Researcher: The target is a Streptomyces acetyltransferase of the GNAT family: MLIRAFVRDDLVRLTELTIDTFRPFFEDSVGTVLDGLVLGTLHPEWRDDYRTLVPALHDPARNKYVAVAETAGVIAGYVAWQADLARRHGEITLLAVDERHRGAGTATALCEHAFADLRGRGVRLVEIGTGGDTFHAPARALYESLGCALFPTAHYYRRL

The starting binder is a nanobody: QVQLVESGGGSVQAGGSLRLSCAASGSSLSAYAVAWFRQAPGKGREGVAVIGRGTYYADAVKGRFTISQDNAKNTLYLQMNSLKPEDTAMYYCAADPPSYSSSFYFIAESYAYWGQGTQVTVSS

Here is the predicted structure of the unmutated complex.
């Protein structure tokens, strides 16, 4: 497994991987809240949102970075992160790993790569947001295994 | 990729109200964290309000300003009530990919896309 910097030719594959990875979150987690009202109101075009978002993840001039994991010439996953150098604070902004490469340590290696880059820039604290829903249970387990400290939050919606 | 155009600025007496609009084109605002920043003469840009993974306000405007977004019109709004002379500034609309951390939302240097600004002047 090779971890390398993003290049523009990766963009189509990363966009497809992102949409495929997060489809169950939108359809099974968000889509069931208030009988679809949350999805229909806030994320009706979530696939197109990722087609806009993914190209914007890599922007080194604004301290935003992407790394890609390759296995046998196939992109297995990616990680996006950003840094606030003045506060020495960083964030993992997205992580996606192809189903066929889960359990091979790909997500761990991607996170460790981002942590090493942030550490090398003088960052002392990294933050990772994820959901408390069933879809995000593997992500929570991963971050706990990496030694991340949990601060739980709640997000509520109400129909009016 | 997204173009942002502010409108609705002007002059108003203290205690008055204004509503700013930011029309977006080229891309949907739904993909972004979207923000209002302001810059008074001789000062840096400061965050006013942001819609990201939640809604956030600077302390100086809480309870007086309301940020909102109409995705059907691809437009961001700032309703400004109980205006004070200290609110006098050029107001900018900005967009950037969303963060889980709210601390990134008020870092002007992180925002990729900016409008040209609209002037708000509040007289005594």
């Amino acid at each position: 497994m090779l971890i390398r910097a993003f290049v523009r030719d990766d963009l189509v594959r990363l966009t497809e991987l992102t949409i495929d990875t997060f489809r169950p979150f939108f359809e099974d987690s968000v889509g069931t809240v208030l009988d679809g009202l949350v999805l229909g109101t806030l994320h009706p075009e979530w696939r197109d949102d990722y087609r806009t978002l993914v190209p914007a993840l890599h922007d080194p001039a604004r301290n935003k970075y992407v790394a890609v994991a390759e296995t046998a010439g196939v992109i297995a996953g990616y990680v996006a992160w950003q840094a606030d150098l003045a506060r020495r604070h960083g964030e993992i902004t997205l992580l996606a790993v192809d189903e066929r490469h889960r359990g091979a340590g790909t997500a761990t290696a991607l996170c460790e790569h981002a942590f090493a880059d942030l550490r090398g820039r003088g960052v002392r604290l990294v933050e990772i947001g994820t959901g408390g829903d069933t879809f995000h249970a593997p992500a929570r387990a991963l971050y706990e295994s990496l030694g991340c400290a949990l601060f739980p939050t709640a997000h509520y919606y109400r129909r009016l | 990729q997204v173009q942002l155009v502010e409108s609705g600025g002007g002059s108003v007496q203290a205690g008055g109200s204004l509503r700013l609009s930011c029309a977006a084109s080229g891309s949907s605002l739904s993909a972004y964290a979207v923000a209002w920043f302001r810059q008074a003469p001789g000062k840096g840009r400061e965050g006013v309000a942001v819609i990201g993974r939640g809604t956030y306000y600077a302390d100086a405007v809480k309870g007086r300003f309301t940020i909102s977004q109409d995705n059907a019109k691809n437009t961001l709004y700032l309703q400004m009530n109980s205006l004070k002379p200290e609110d006098t500034a050029m107001y900018y609309c900005a967009a950037d990919p969303p963060s889980y951390s709210s601390s990134f939302y008020f870092i002007a240097e992180s925002y990729a896309y900016w409008g040209q600004g609209t002037q708000v002047t509040v007289s005594s």

Where do they meet?

Modeller: With sequential numbering along each chain, the site spans the target's helical Asp49, Thr52, Leu53 and Ala56, strand residues including Lys64, Gln82 to Asp84, His89 to Glu91 and Glu127, and loop residues such as Arg62. The nanobody's CDR1 meets the helical part, and CDR3 supplies most contacts. All structures and outcomes are computed, not measured, with each effect drawn from comparing predicted interfaces. Each trial mutates the reference, meaning the best binder so far.

Researcher: How does serine 30 to phenylalanine alter the interaction?

Modeller: The predicted interaction is greatly diminished. This CDR1 serine hydrogen-bonds to target Asp49, whereas the ring lies against target Leu42 and Pro44. Those contacts apparently make a poor exchange, even with a new hydrogen bond from binder Tyr100 to the target's Thr130 backbone.

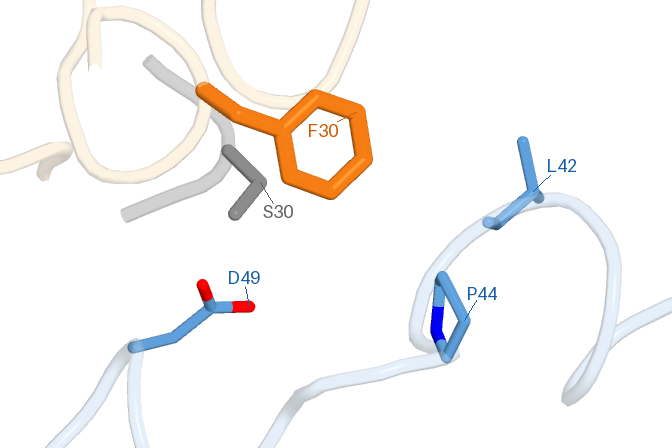
Serine 30 to phenylalanine, with the old side chain gray, the new one orange, and target Leu42, Pro44 and Asp49 blue. The close-ups each come from a single predicted structure, whose polar contacts are dashed; a bond that most other predictions lack is treated as absent in the text.

Researcher: Is alanine 31 to valine better, worse or equivalent?

Modeller: Equivalent, by prediction. Valine keeps target Asp49 and trades Thr52 for Leu53, while binder Ala112 loses its contact with target Arg62. A slightly larger side chain seems to fit without benefit.

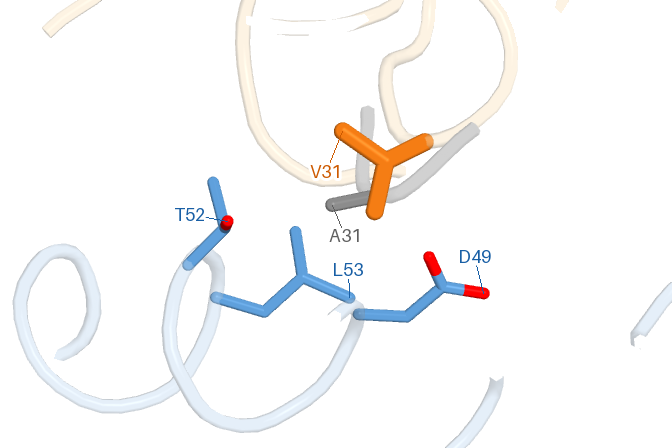
Alanine 31 to valine, beside target Asp49, Thr52 and Leu53.

Researcher: After phenylalanine 104 to leucine, does the nanobody bind more or less avidly?

Modeller: Far less avidly, the prediction suggests. This CDR3 ring covers target Gln82, Ala83, Asp84, His89, Gly90 and Glu91. The leucine variant cannot be placed reliably, perhaps because these strands need a broad, flat partner.

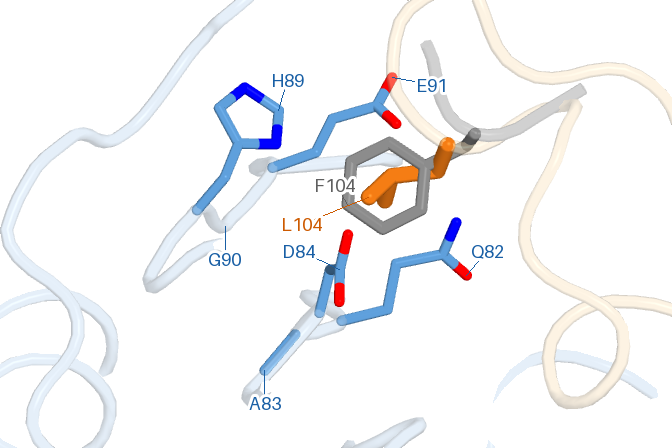
Phenylalanine 104 to leucine, with target Gln82 to Asp84 and His89 to Glu91.

Researcher: What does tyrosine 111 to asparagine do to the interaction?

Modeller: It is predicted to weaken sharply. The tyrosine only grazes target Arg62, yet the variant has no dependable binding position. Target contacts don't explain this; the ring may support CDR3's shape.

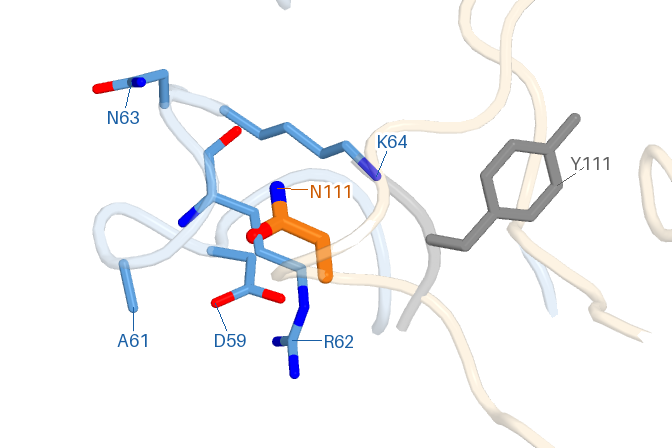
Tyrosine 111 to asparagine, laid onto the earlier design's pose near target Asp59, Arg62 and Lys64.

Researcher: Evaluate aspartate 96 to asparagine, proline 98 to lysine and serine 101 to asparagine together.

Modeller: A far worse predicted binder. In the reference, Asp96 forms a salt bridge with target Lys64, Pro98 brushes target Leu53, and Ser101 hydrogen-bonds to target Glu127. The variant's placement is uncertain. Lost negative charge, a looser loop or crowding could each contribute.

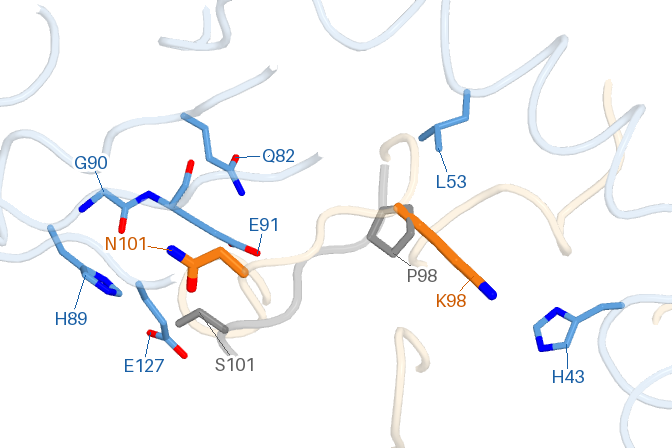
Serine 101 to asparagine and proline 98 to lysine, laid onto the earlier design's pose near target Leu53, Glu91 and Glu127.

Researcher: Is binding tighter or looser after alanine 31 to tyrosine?

Modeller: Much looser, as modelled. Alanine sits against target Asp49 and Thr52, and tyrosine yields no trustworthy arrangement. Since valine is tolerated, the ring probably exceeds the available room.

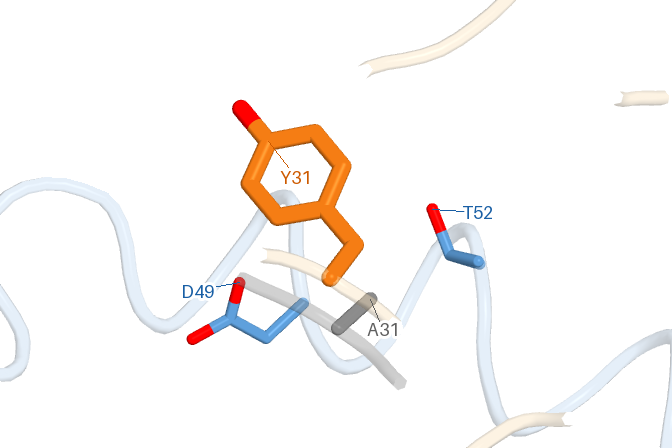
Alanine 31 to tyrosine, beside target Asp49 and Thr52.

Researcher: How do alanine 31 to valine, proline 97 to leucine and glutamate 109 to aspartate jointly alter the interaction?

Modeller: The predicted interaction is enhanced, and this becomes the reference. Leu97 keeps proline's contacts with target Leu53 and Ala56 and also reaches Leu57, plausibly covering this hydrophobic patch more fully. Val31 adds target Leu53 to Asp49 and Thr52. Asp109, like the glutamate, only skims target Arg62, and binder Tyr32 eases off target Thr52. This trial cannot credit any one mutation.

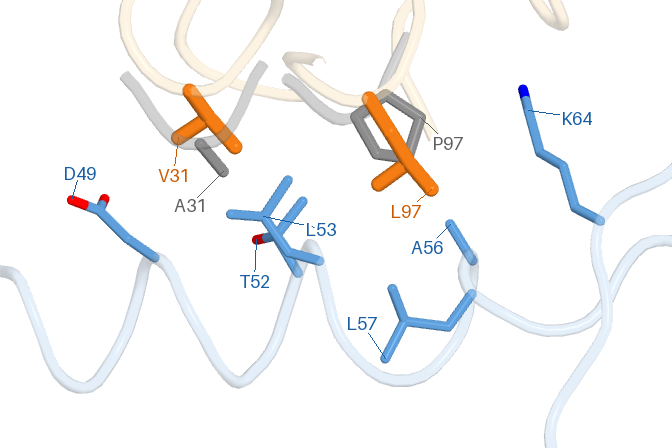
Proline 97 to leucine and alanine 31 to valine, with target Asp49, Thr52, Leu53, Ala56 and Leu57.

Researcher: Does aspartate 109 to tyrosine make a better, worse or equivalent binder?

Modeller: A worse one, by prediction. Besides target Arg62, the ring reaches Asn63, Ala83, Asp84 and Leu85, but all only lightly, while binder Tyr32 regains target Thr52. Glancing contacts may not repay losing a negative charge near the arginine.

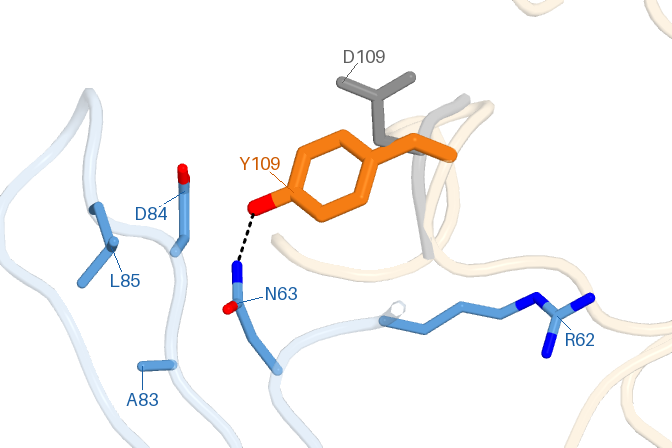
Aspartate 109 to tyrosine, with target Arg62, Asn63 and Ala83 to Leu85.

Researcher: After isoleucine 107 to leucine, does it bind more or less avidly?

Modeller: More avidly, it seems from the prediction, so Leu107 joins the reference. Both side chains rest on target Asp84, but binder Ser110 gains a further hydrogen bond to target Lys64. The different branching may let CDR3 settle better.

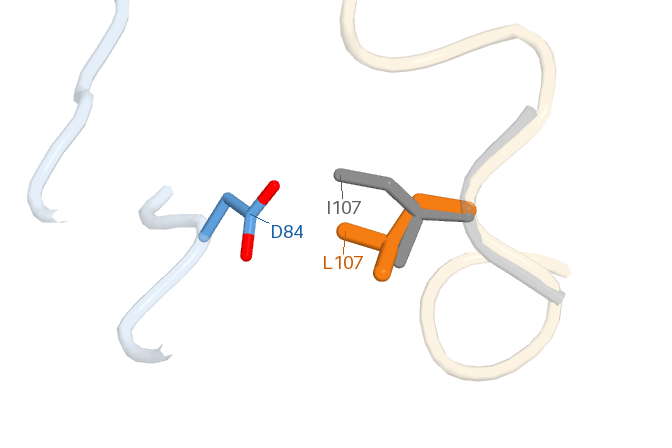
Isoleucine 107 to leucine, beside target Asp84.

Researcher: How does phenylalanine 104 to proline affect the interaction?

Modeller: The computed interaction is severely diminished, with no reliable docked arrangement. Proline cannot reproduce the ring's spread over the target's strands, and it also constrains the backbone. As with leucine, the missing aromatic face is a likely cause.

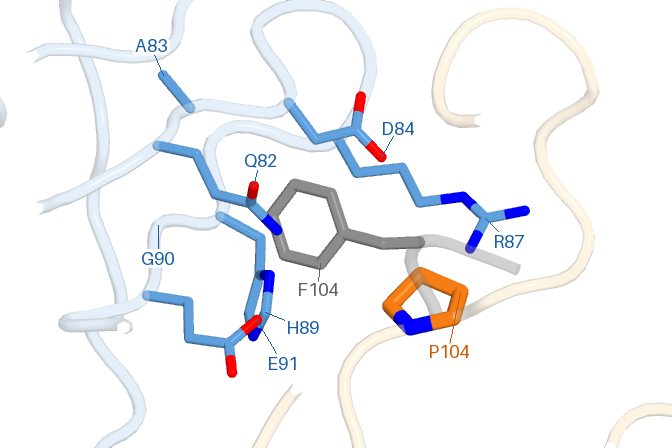
Phenylalanine 104 to proline, with target Gln82 to Asp84, Arg87 and His89 to Glu91.

Researcher: Evaluate phenylalanine 104 to tyrosine: better, worse or equivalent?

Modeller: About equivalent in prediction, so phenylalanine stays. Tyrosine covers much the same surface and hydrogen-bonds to target His89 at both backbone and side chain, but binder Ser103 loses its bond to that histidine. Keeping the ring appears to be what counts.

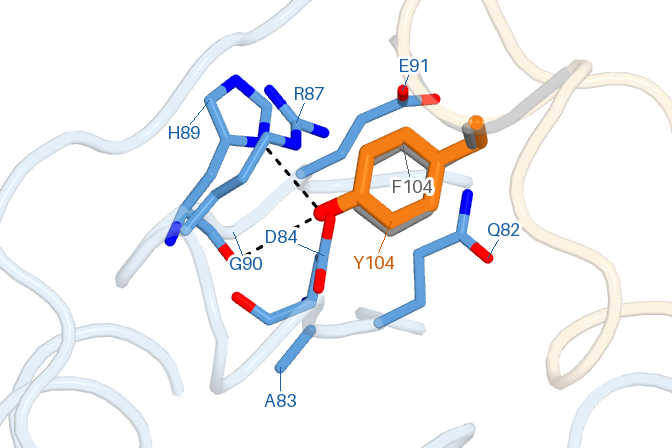
Phenylalanine 104 to tyrosine, with target Gln82, Asp84, His89 and Glu91.

Researcher: With tyrosine 32 to leucine, serine 110 to asparagine and alanine 112 to glycine, is binding stronger or weaker?

Modeller: It is expected to be far weaker. Leu32, like the tyrosine, hardly engages the target, Asn110 preserves the bonds to target Lys64, and Gly112 largely gives up target Arg62. Binder Ser101 loses its backbone bond to target Glu91 and its packing against Glu127, though binder Ser99 gains a bond to Glu91. CDR3 may have shifted, but no single mutation can be blamed.

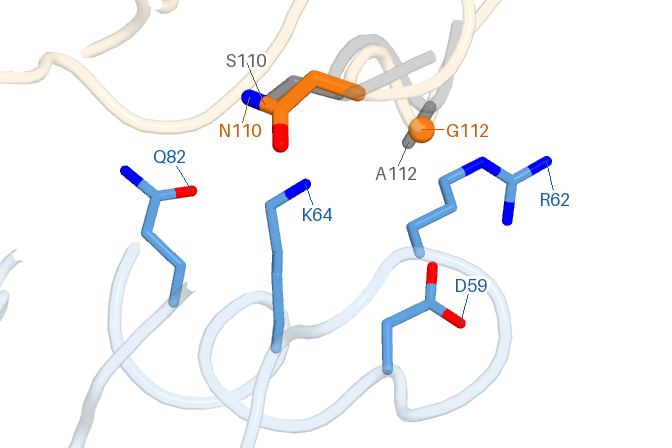
Serine 110 to asparagine and alanine 112 to glycine, with target Asp59, Arg62, Lys64 and Gln82.

Researcher: How does alanine 112 to leucine alter the interaction?

Modeller: It leaves the predicted interaction essentially unaltered, and alanine stays. Leucine extends beyond target Arg62 to Asp59 and Lys64. Binder Tyr32 meets target Leu53, and binder Ser99 switches its hydrogen bond from target Gln82 to Glu91. Extra hydrophobic bulk probably earns little among charged residues.

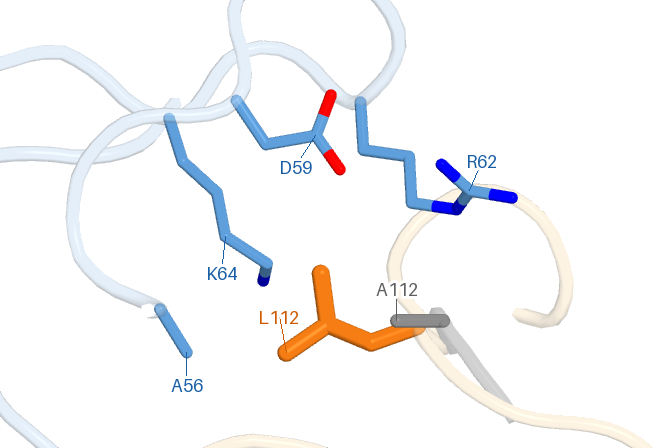
Alanine 112 to leucine, with target Ala56, Asp59, Arg62 and Lys64.

Researcher: Is returning valine 31 to alanine better, worse or equivalent?

Modeller: Equivalent, as computed, so valine remains. Both contact target Asp49 and Thr52. With alanine, binder Ser30 bonds to target Asp49, Tyr32 leans on target Thr52, and Ser99 bonds to target Glu91. Valine thus looks dispensable, suggesting that the earlier joint gain comes from Leu97, Asp109 or both.

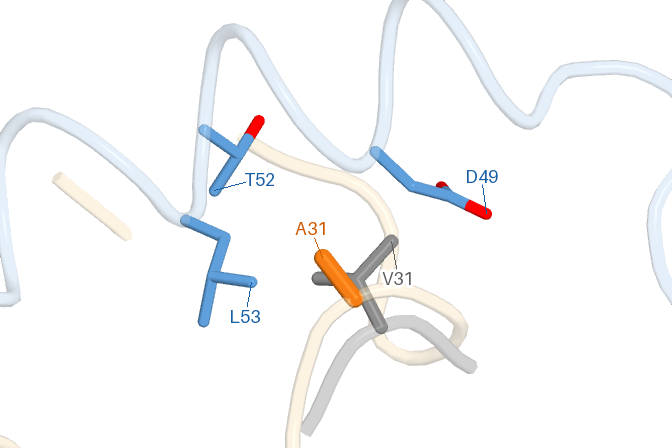
Valine 31 to alanine, beside target Asp49, Thr52 and Leu53.

Researcher: After tyrosine 100 to phenylalanine, does it bind more or less avidly?

Modeller: Apparently neither; predicted binding looks unchanged, and tyrosine is kept. The backbone bond to target Glu91 and the contact with Gly129 persist. Phenylalanine picks up packing against target Glu127 as binder Ser101 loses it. The hydroxyl seems unnecessary.

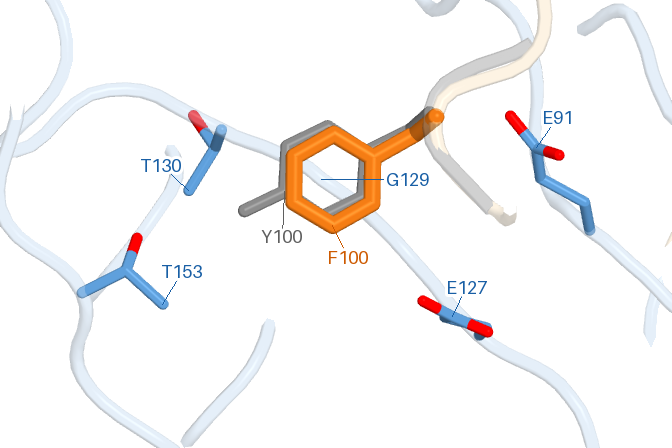
Tyrosine 100 to phenylalanine, with target Glu91, Glu127 and Gly129.

Researcher: What does aspartate 109 to glycine do to the interaction?

Modeller: The modelled interaction is diminished, so aspartate stays. Either residue scarcely reaches target Arg62, but binder Ser101 loses its backbone bond to target Glu91, and Ser110 loses a bond to target Lys64. Glycine may loosen the loop. Since tyrosine also fares worse, the negative charge may matter too.

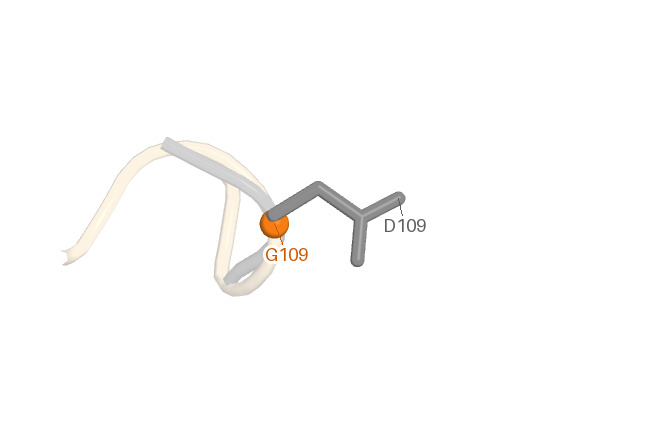
Aspartate 109 to glycine, with no target residue close enough to be drawn.

Researcher: Which design comes out best overall?

Modeller: The one carrying alanine 31 to valine, proline 97 to leucine, isoleucine 107 to leucine and glutamate 109 to aspartate. It is predicted to bind far better than the start, with a confidently modelled interface.

Its sequence is: QVQLVESGGGSVQAGGSLRLSCAASGSSLSVYAVAWFRQAPGKGREGVAVIGRGTYYADAVKGRFTISQDNAKNTLYLQMNSLKPEDTAMYYCAADLPSYSSSFYFLADSYAYWGQGTQVTVSS

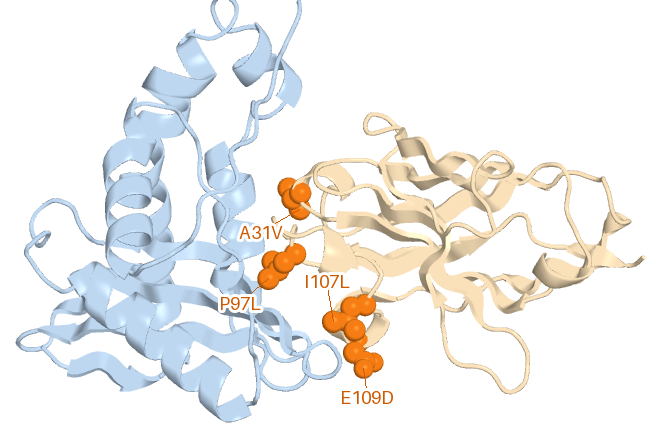
The whole final complex, with the target pale blue, the binder pale orange and side chains that differ from the start as orange spheres.

Researcher: What does this target want from a binder?

Modeller: The predictions favor an interface carried by CDR3, with phenylalanine or tyrosine at 104 across the target's strands and leucine at 107 against target Asp84. They also favor leucine at 97 on target Leu53, Ala56 and Leu57 alongside aspartate at 109, though those gains are not separated.

The best design keeps a polar network: binder Asp96 and Ser110 hold target Lys64, Ser99 meets target Gln82, the Tyr100 and Ser101 backbones meet target Glu91, Ser101 meets target Glu127, and Ser103 meets target Arg87 and His89. The predictions also support keeping Ser30 and Tyr111, with alanine or valine at 31, either tested ring at 100, and alanine or leucine at 112.

They disfavor bulky rings at 30 or 31, losing the ring at 104 or 111, and tyrosine or glycine at 109. The combined mutations at 96, 98 and 101, and at 32, 110 and 112, also fare badly. Touching more target residues does not by itself improve predicted binding.